Biochemist: The target is a bacterial DNA-binding transcriptional regulator with an XRE-family helix-turn-helix domain: MGNTFFKEKIRRLREDKKLTMEQLAAEVNVTKSRVNMWENNGTVPRPDVLLKLARFFQVTTDDLLGNIPTTEENMRLNSIQRNLKKLTDSDLERAEAAMKLIFSDIWEEDMEKEEHGKL

The starting antibody Fv, numbered sequentially along each chain, is: VH: EVQLVESGGGLVQPGGSLRLSCAASGFDIGYNFIHWVRQAPGKGLEWVAYIDAGYGDTDYADSVKGRFTISADTSKNTAYLQMNSLRAEDTAVYYCARIQPSIITPDPSDYAYWGQGTLVTVSS VL: DIQMTQSPSSLSASVGDRVTITCRASQDISSYLAWYQQKPGKAPKLLIYSASTLQSGVPSRFSGSGSGTDFTLTISSLQPEDFATYYCQQQLSQKLTFGQGTKVEIK

Predicted structure:
């Protein structure tokens, strides 16, 4: 019994790049037999190979494995976090400042809590 | 620094056995293929066997199938080549190597490394 | 199994010459090809991987080209230290195969 999501995802990603199973095996340094086990049995590779696959296909390991948040709220938080990680340090400072402004009544600073003002 | 060091070569009679060792340092063989490649005196390179030490996948050149066995001990970070039923044509320098994968943007953990080689002589 | 055929088996050239070595695969290997240099008494040294990508520390006079079944190693201006035997090696299958080698001799 394997991971059906991974099995279908890896086959689609490989076919979209127009690679044979042997070519994919060469790109991530495994035997062709291992790729066959991924795509036919849903066998999940060991972590180092999974990371190579994620790098090669420019996706996350969660995307490969079908790990989806259990609630819509968790999906929204994860999406926000992923996009914030793309920012430069200076843009991240601007984003934080904007969020502090919008949500000033609930925002907490690192290391200390401040008494919030009343409107 | 990455190193591969072969040992166990020597003189042996036809039909005899030797065990070669490939001691790795600077990387974990459990995440890599280790290959044995041999070169007879004055001849070209001939691939002998591989092991994917993490998965245990192995394969052999037709010339050595049934006589040679490749293995690995990841706890010692060492690969081995057990050579049985040796023949005169097995006389060669035996290299162990981590071969460069075909990765568009490899990092240093993917670079090729070869040992210095160990000589095996099969002679009466 | 993927067979690799090199040409020529040997050549002689002068310092400064352009040297070309060819390699043919028995089947389409895309760009999954490496070139090695080997000097007497030494282990092979990787020059080029993925058909055309120069390994770190290799002089720029070495270049590789080709895709599919036909590949070329070029030394644009031969130097005395380039006296060696050169091998191609397919990178598609983990069951490796090498060309028979090309010995480059300096006149």
């Amino acid at each position: 019994m394997g991971n059906t999501f991974f099995k279908e995802k890896i086959r689609r990603l490989r076919e979209d790049k127009k690679l044979t199973m042997e070519q994919l095996a060469a790109e991530v340094n495994v035997t062709k037999s291992r790729v066959n086990m991924w795509e036919n049995n849903g066998t999940v590779p060991r972590p180092d190979v999974l990371l190579k696959l994620a790098r090669f296909f420019q996706v996350t390991t969660d995307d490969l494995l079908g790990n989806i948040p259990t609630t819509e709220e968790n999906m929204r938080l994860n999406s926000i976090q992923r996009n914030l990680k793309k920012l430069t340090d200076s843009d991240l400072e601007r984003a934080e400042a904007a969020m502090k402004l919008i949500f000033s009544d609930i925002w907490e600073e690192d290391m200390e809590k401040e008494e919030h003002g009343k409107l | 620094e990455v190193q591969l060091v072969e040992s166990g070569g020597g003189l042996v009679q036809p039909g005899g056995s030797l065990r070669l060792s490939c001691a790795a340092s600077g990387f974990d063989i459990g995440y890599n293929f280790i290959h044995w490649v041999r070169q007879a005196p004055g001849k070209g390179l001939e691939w002998v066997a591989y092991i994917d030490a993490g998965y245990g996948d192995t394969d052999y050149a037709d010339s050595v199938k049934g006589r040679f066995t490749i293995s690995a001990d990841t706890s010692k970070n060492t690969a081995y080549l057990q050579m049985n039923s040796l023949r005169a044509e097995d006389t060669a320098v035996y290299y162990c190597a981590r071969i460069q994968p075909s990765i568009i943007t490899p990092d240093p953990s993917d670079y090729a490394y070869w040992g210095q080689g160990t000589l095996v002589t099969v002679s009466s | 199994d993927i067979q690799m055929t090199q040409s020529p088996s040997s050549l002689s050239a002068s310092v400064g010459d352009r040297v070309t070595i060819t390699c043919r695969a028995s089947q389409d290997i895309s760009s999954y090809l490496a070139w090695y240099q080997q000097k007497p008494g030494k282990a092979p040294k990787l020059l080029i991987y993925s058909a055309s990508t120069l390994q770190s520390g290799v002089p720029s006079r070495f270049s590789g080209s080709g895709s599919g079944t036909d590949f070329t190693l070029t030394i644009s201006s031969l130097q005395p230290e380039d006296f060696a035997t050169y091998y191609c090696q397919q990178q598609l299958s983990q069951k490796l195969t090498f060309g028979q080698g090309t010995k480059v001799e300096i006149k």

Where do they meet?

Structural biologist: All structures and binding outcomes here are computed, not measured. The light chain meets target Glu22, Gln23, Ala26 and Glu27 on a helix. Both chains reach the target loop from Asn29 to Thr31, and the heavy chain extends to target Arg34, Arg46 and Asp48.

Biochemist: What does heavy-chain Tyr55 to Glu do?

Structural biologist: The tyrosine lies against target Arg34 and Arg46, hydrogen-bonding to the latter's backbone. Predicted affinity is much lower than for the start. No reliable pose emerges, but I infer that complementary charge cannot replace the ring's contacts.

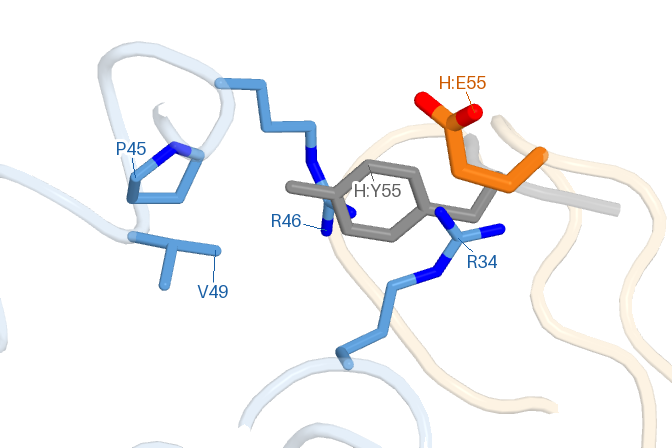
Heavy-chain Tyr55 to Glu is overlaid on the earlier pose near target Arg34 and Arg46, with the old side chain gray, the new orange and target residues blue. Here and below, any dashes link polar atoms that lie close in one sampled model; a bond that most other predictions lack is treated as absent in the text.

Biochemist: And light-chain Tyr32 to Gln?

Structural biologist: This tyrosine covers target Gln23, Ala26 and Glu27 and hydrogen-bonds to that glutamate. The modelled interface deteriorates sharply. Glutamine only grazes target Ala26 and Glu27, probably lacking the breadth to cover the helix.

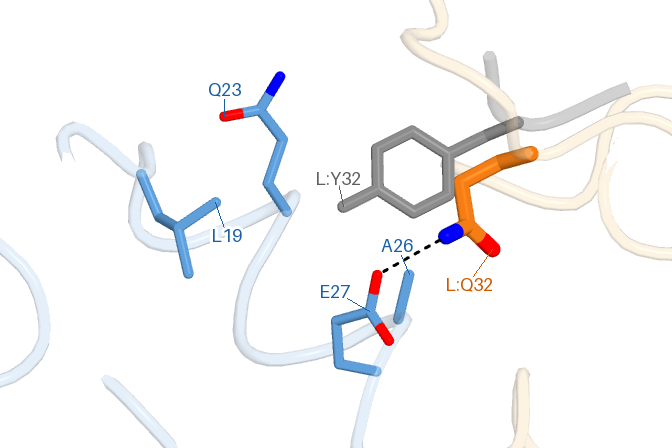
Light-chain Tyr32 to Gln appears beside target Gln23, Ala26 and Glu27.

Biochemist: What about heavy-chain Gln100 to Glu?

Structural biologist: The glutamine has no lasting target contact. The change is expected to reduce affinity greatly. The pose becomes uncertain, and the contacts do not explain why.

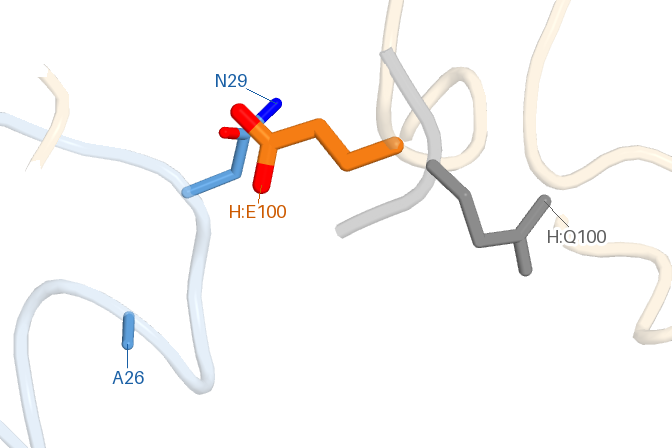
Heavy-chain Gln100 to Glu is overlaid on the earlier pose near target Ala26 and Asn29.

Biochemist: And heavy-chain Asp107 to Gln?

Structural biologist: The aspartate also lacks a stable target partner. Predicted affinity is lower. Glutamine finds no partner either; losing a distant attraction to target Arg55 is one possible cause.

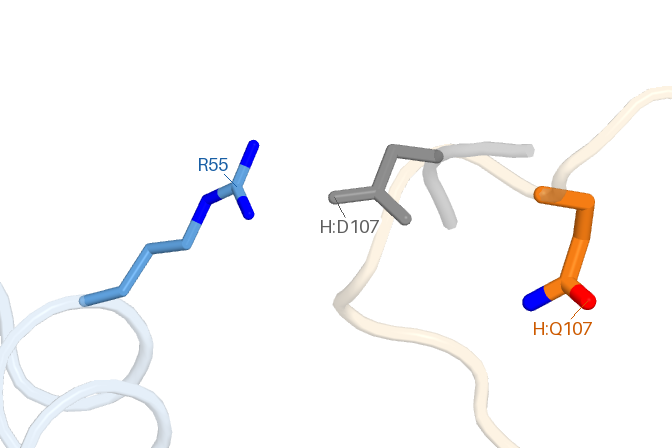
Heavy-chain Asp107 to Gln is shown with target Arg55.

Biochemist: The next candidate combines heavy-chain Gly30 to Arg, Tyr55 to Glu and Ile103 to Ala with light-chain Gln94 to Gly.

Structural biologist: Heavy-chain Gly30 brushes target Arg46, heavy-chain Tyr55 rests on target Arg34 and Arg46, and heavy-chain Ile103 has no steady partner. Light-chain Gln94 hydrogen-bonds to target Asn29. The modelled interface deteriorates severely, leaving no dependable pose. Replacing the tyrosine may suffice to explain this, given its effect alone.

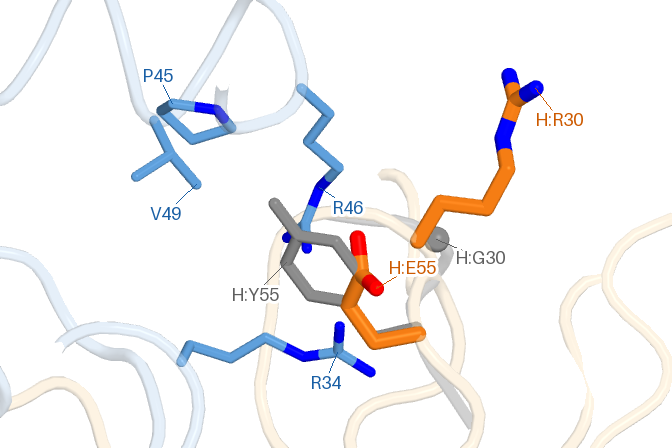
Heavy-chain Tyr55 to Glu and Gly30 to Arg are overlaid on the earlier pose near target Arg34 and Arg46.

Biochemist: How does heavy-chain Tyr31 to Gly fare?

Structural biologist: The ring sits against target Asp48. Predicted affinity is far lower than for the start, which remains the running best. The candidate cannot be placed confidently; glycine probably removes useful packing and may loosen the loop.

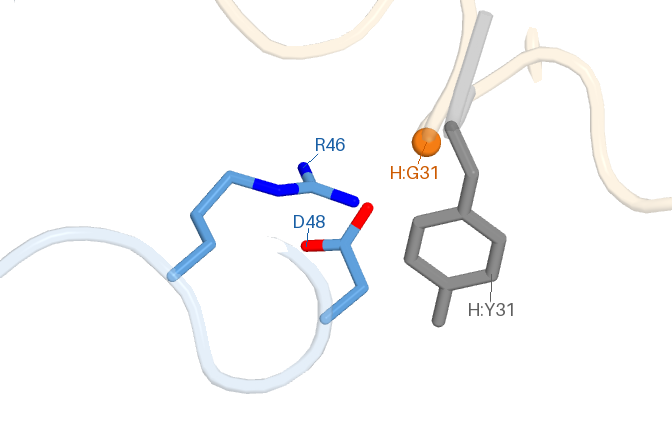
Heavy-chain Tyr31 to Gly appears with target Arg46 and Asp48.

Biochemist: What about heavy-chain Pro101 to Arg, Ser102 to Gly and Ile104 to Ser, plus light-chain Gln94 to His?

Structural biologist: The proline rests on target Asn29, to which the glutamine hydrogen-bonds. The serine grazes target Ala26 and Glu27, the isoleucine only the latter. Predicted affinity is higher, and all four changes enter the running best.

Heavy-chain Arg101 lies against target Ala26, and light-chain His94 against target Asn29 and Thr31; both hydrogen-bond to the backbone of target Val30. Heavy-chain Ser104 meets target Phe56, and the backbones of heavy-chain Ile103 and Ser104 hydrogen-bond to target Glu27. This network plausibly anchors the loops, though no single change can take the credit.

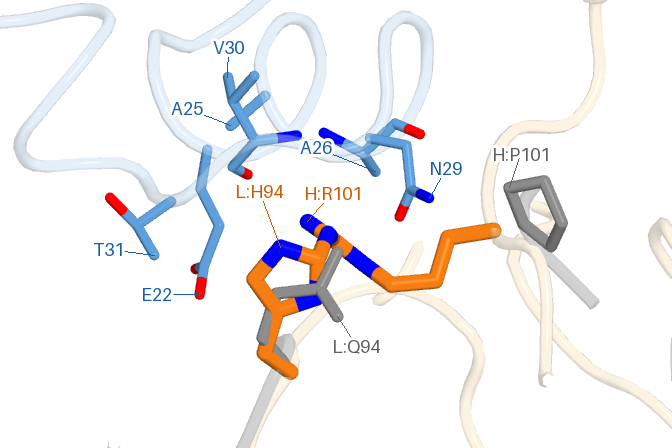
Heavy-chain Pro101 to Arg and light-chain Gln94 to His appear with target Ala26, Asn29, Val30 and Thr31.

Biochemist: What does heavy-chain Tyr55 to Glu do in this background?

Structural biologist: The tyrosine still contacts target Arg34 and Arg46. The change is expected to reduce affinity. Glutamate packs against both arginines and forms salt bridges with them, but loses the hydrogen bond to the target backbone. Those bridges may not repay the cost of stripping water from a carboxylate.

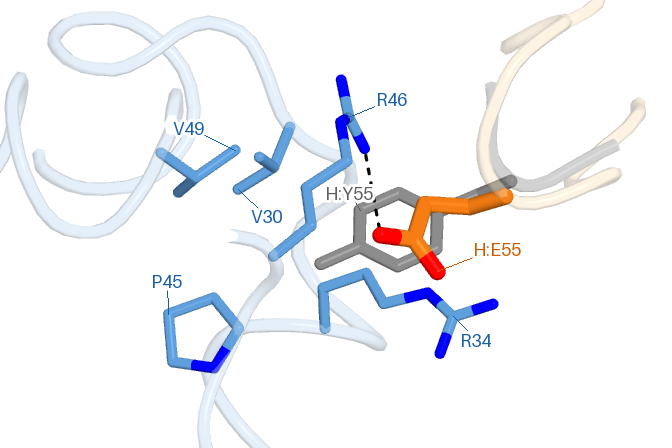
Heavy-chain Tyr55 to Glu is shown with target Arg34 and Arg46.

Biochemist: And heavy-chain Arg101 to Pro and Ser104 to Ala, with light-chain Ser93 to Gly and His94 to Met?

Structural biologist: The arginine and histidine bond to target Val30's backbone, heavy-chain Ser104 contacts target Glu27 and Phe56, and light-chain Ser93 skims target Glu22. The modelled interface deteriorates. Proline packs against target Ala26 and Asn29, but alanine merely brushes target Glu27, and methionine target Val30 and Thr31. The lost hydrogen bonds are a likely cause.

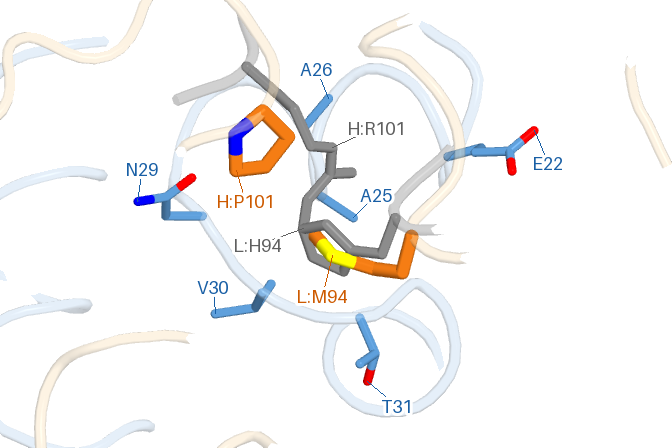
Heavy-chain Arg101 to Pro and light-chain His94 to Met appear with target Ala26, Asn29, Val30 and Thr31.

Biochemist: How about heavy-chain Phe33 to Gln?

Structural biologist: Phenylalanine spans target Asn29, Val30 and Thr31. The change is expected to enhance affinity and joins the running best. Glutamine touches target Asn29 and hydrogen-bonds to its backbone, while the backbone of heavy-chain Arg101 gains a bond to the same residue. Heavy-chain Asp57 lets go of target Thr31. Either the new bonds or reduced bulk could explain the gain.

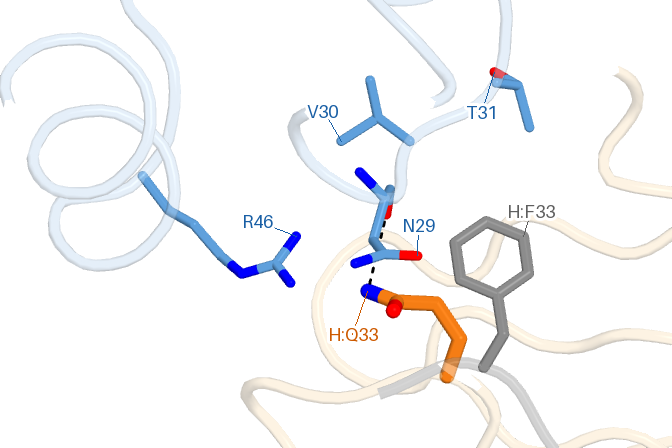
Heavy-chain Phe33 to Gln is shown beside target Asn29, Val30 and Thr31.

Biochemist: Next come heavy-chain Asp57 to Lys and Gln100 to Leu, with light-chain Ser30 to Arg and Tyr32 to Met.

Structural biologist: The aspartate pairs with target Arg34, and the glutamine now hydrogen-bonds to target Asn29. The serine grazes target Gln23, while the tyrosine bonds to target Gln23 and Glu27. Predicted affinity is much lower. With no trustworthy pose, I can only suspect repulsion between lysine and target Arg34, along with loss of the ring.

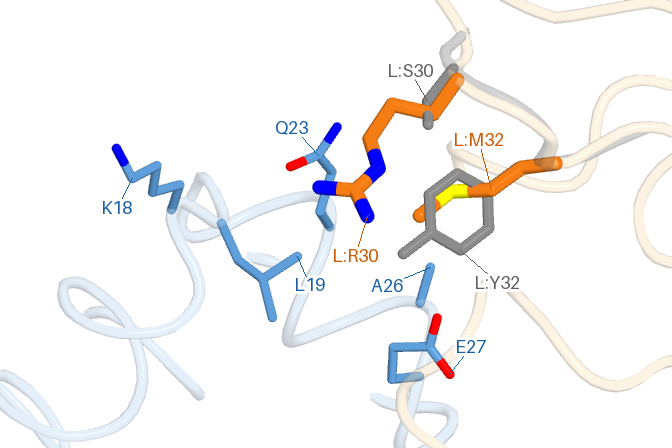
Light-chain Tyr32 to Met and Ser30 to Arg are overlaid on the earlier pose near target Gln23, Ala26 and Glu27.

Biochemist: And heavy-chain Gln33 to Pro?

Structural biologist: The glutamine bonds to the backbone of target Asn29. The modelled interface improves, making this candidate the running best. Proline scarcely reaches that asparagine, while heavy-chain Arg101 trades its backbone bond to it for packing. Heavy-chain Asp107 gains a salt bridge to target Arg55, and heavy-chain Ser104 leaves target Phe56. Since glutamine's bond is dispensable, both gains here may come from a smaller side chain letting neighboring loops settle.

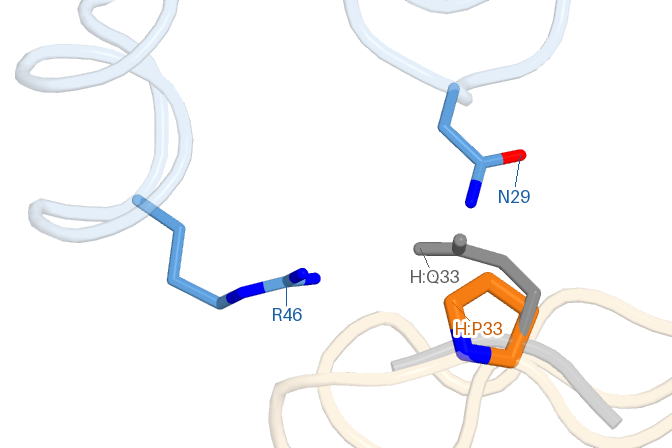
Heavy-chain Gln33 to Pro appears with target Asn29 and Arg46.

Biochemist: What about heavy-chain Tyr55 to Glu and Thr105 to Gly, with light-chain Gln91 to Leu and His94 to Gln?

Structural biologist: The tyrosine lies on target Arg34 and Arg46, and the histidine on target Thr31. The threonine skims target Arg55, and the glutamine target Ala26. Together the changes are expected to reduce affinity. The light-chain contacts persist and glutamate pairs with target Arg34, but the bond to target Arg46's backbone disappears, as does heavy-chain Asp107's salt bridge. These losses may outweigh new hydrogen bonds from the heavy-chain backbone to target Ala26, Asn29 and Arg34.

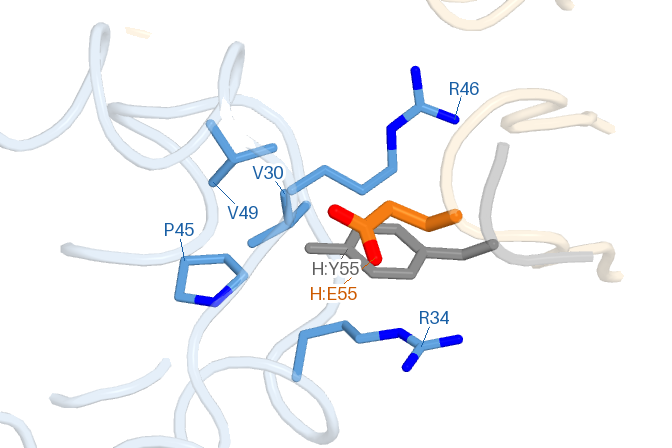
Heavy-chain Tyr55 to Glu appears beside target Arg34 and Arg46.

Biochemist: What does heavy-chain Gln100 to Glu do now?

Structural biologist: The glutamine again has no stable target contact. Predicted affinity is about unchanged, so the running best stays. Glutamate brushes target Asn29, and the heavy-chain backbone gains bonds to target Ala26 and Asn29, perhaps offsetting the loss of heavy-chain Asp107's salt bridge. The contrast with its earlier large penalty suggests that the surrounding residues matter.

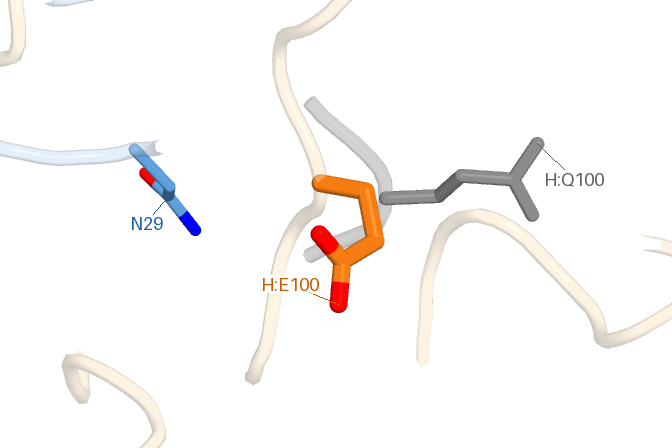
Heavy-chain Gln100 to Glu is shown with target Asn29.

Biochemist: Which design is best overall?

Structural biologist: It carries heavy-chain Phe33 to Pro, Pro101 to Arg, Ser102 to Gly and Ile104 to Ser, plus light-chain Gln94 to His. Its interface is confidently modelled, and its predicted affinity is far higher than the start's: VH: EVQLVESGGGLVQPGGSLRLSCAASGFDIGYNPIHWVRQAPGKGLEWVAYIDAGYGDTDYADSVKGRFTISADTSKNTAYLQMNSLRAEDTAVYYCARIQRGISTPDPSDYAYWGQGTLVTVSS VL: DIQMTQSPSSLSASVGDRVTITCRASQDISSYLAWYQQKPGKAPKLLIYSASTLQSGVPSRFSGSGSGTDFTLTISSLQPEDFATYYCQQQLSHKLTFGQGTKVEIK

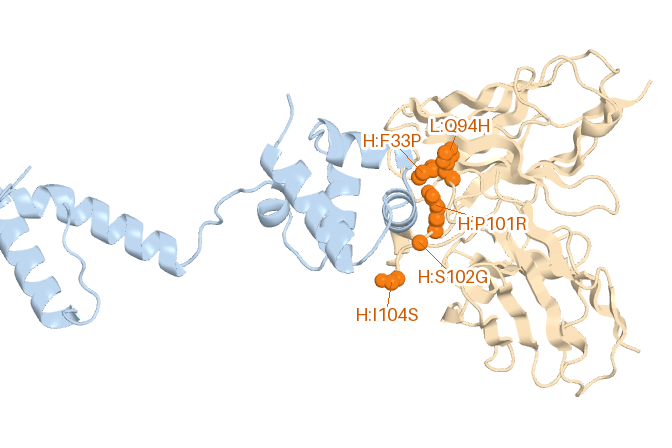
The final complex has the target pale blue and the binder pale orange, with side chains that differ from the start as orange spheres.

Biochemist: So what does this target want from a binder?

Structural biologist: The predictions favor broad aromatic contacts: light-chain Tyr32 on the target helix, heavy-chain Tyr31 on target Asp48, and heavy-chain Tyr55 across target Arg34 and Arg46. They favor carboxylates in particular places, with heavy-chain Asp52 facing target Arg46, heavy-chain Asp57 facing target Arg34, and heavy-chain Asp107 and Asp110 facing target Arg55.

Along target Ala26 to Thr31, they prefer compact heavy-chain Pro33 and, as a group, heavy-chain Arg101, Gly102 and Ser104 with light-chain His94, the arginine donating hydrogen bonds to the target loop. They argue against bulk at heavy-chain position 33, neutralizing heavy-chain Asp107, or giving up those tyrosines, even where a glutamate could form salt bridges instead.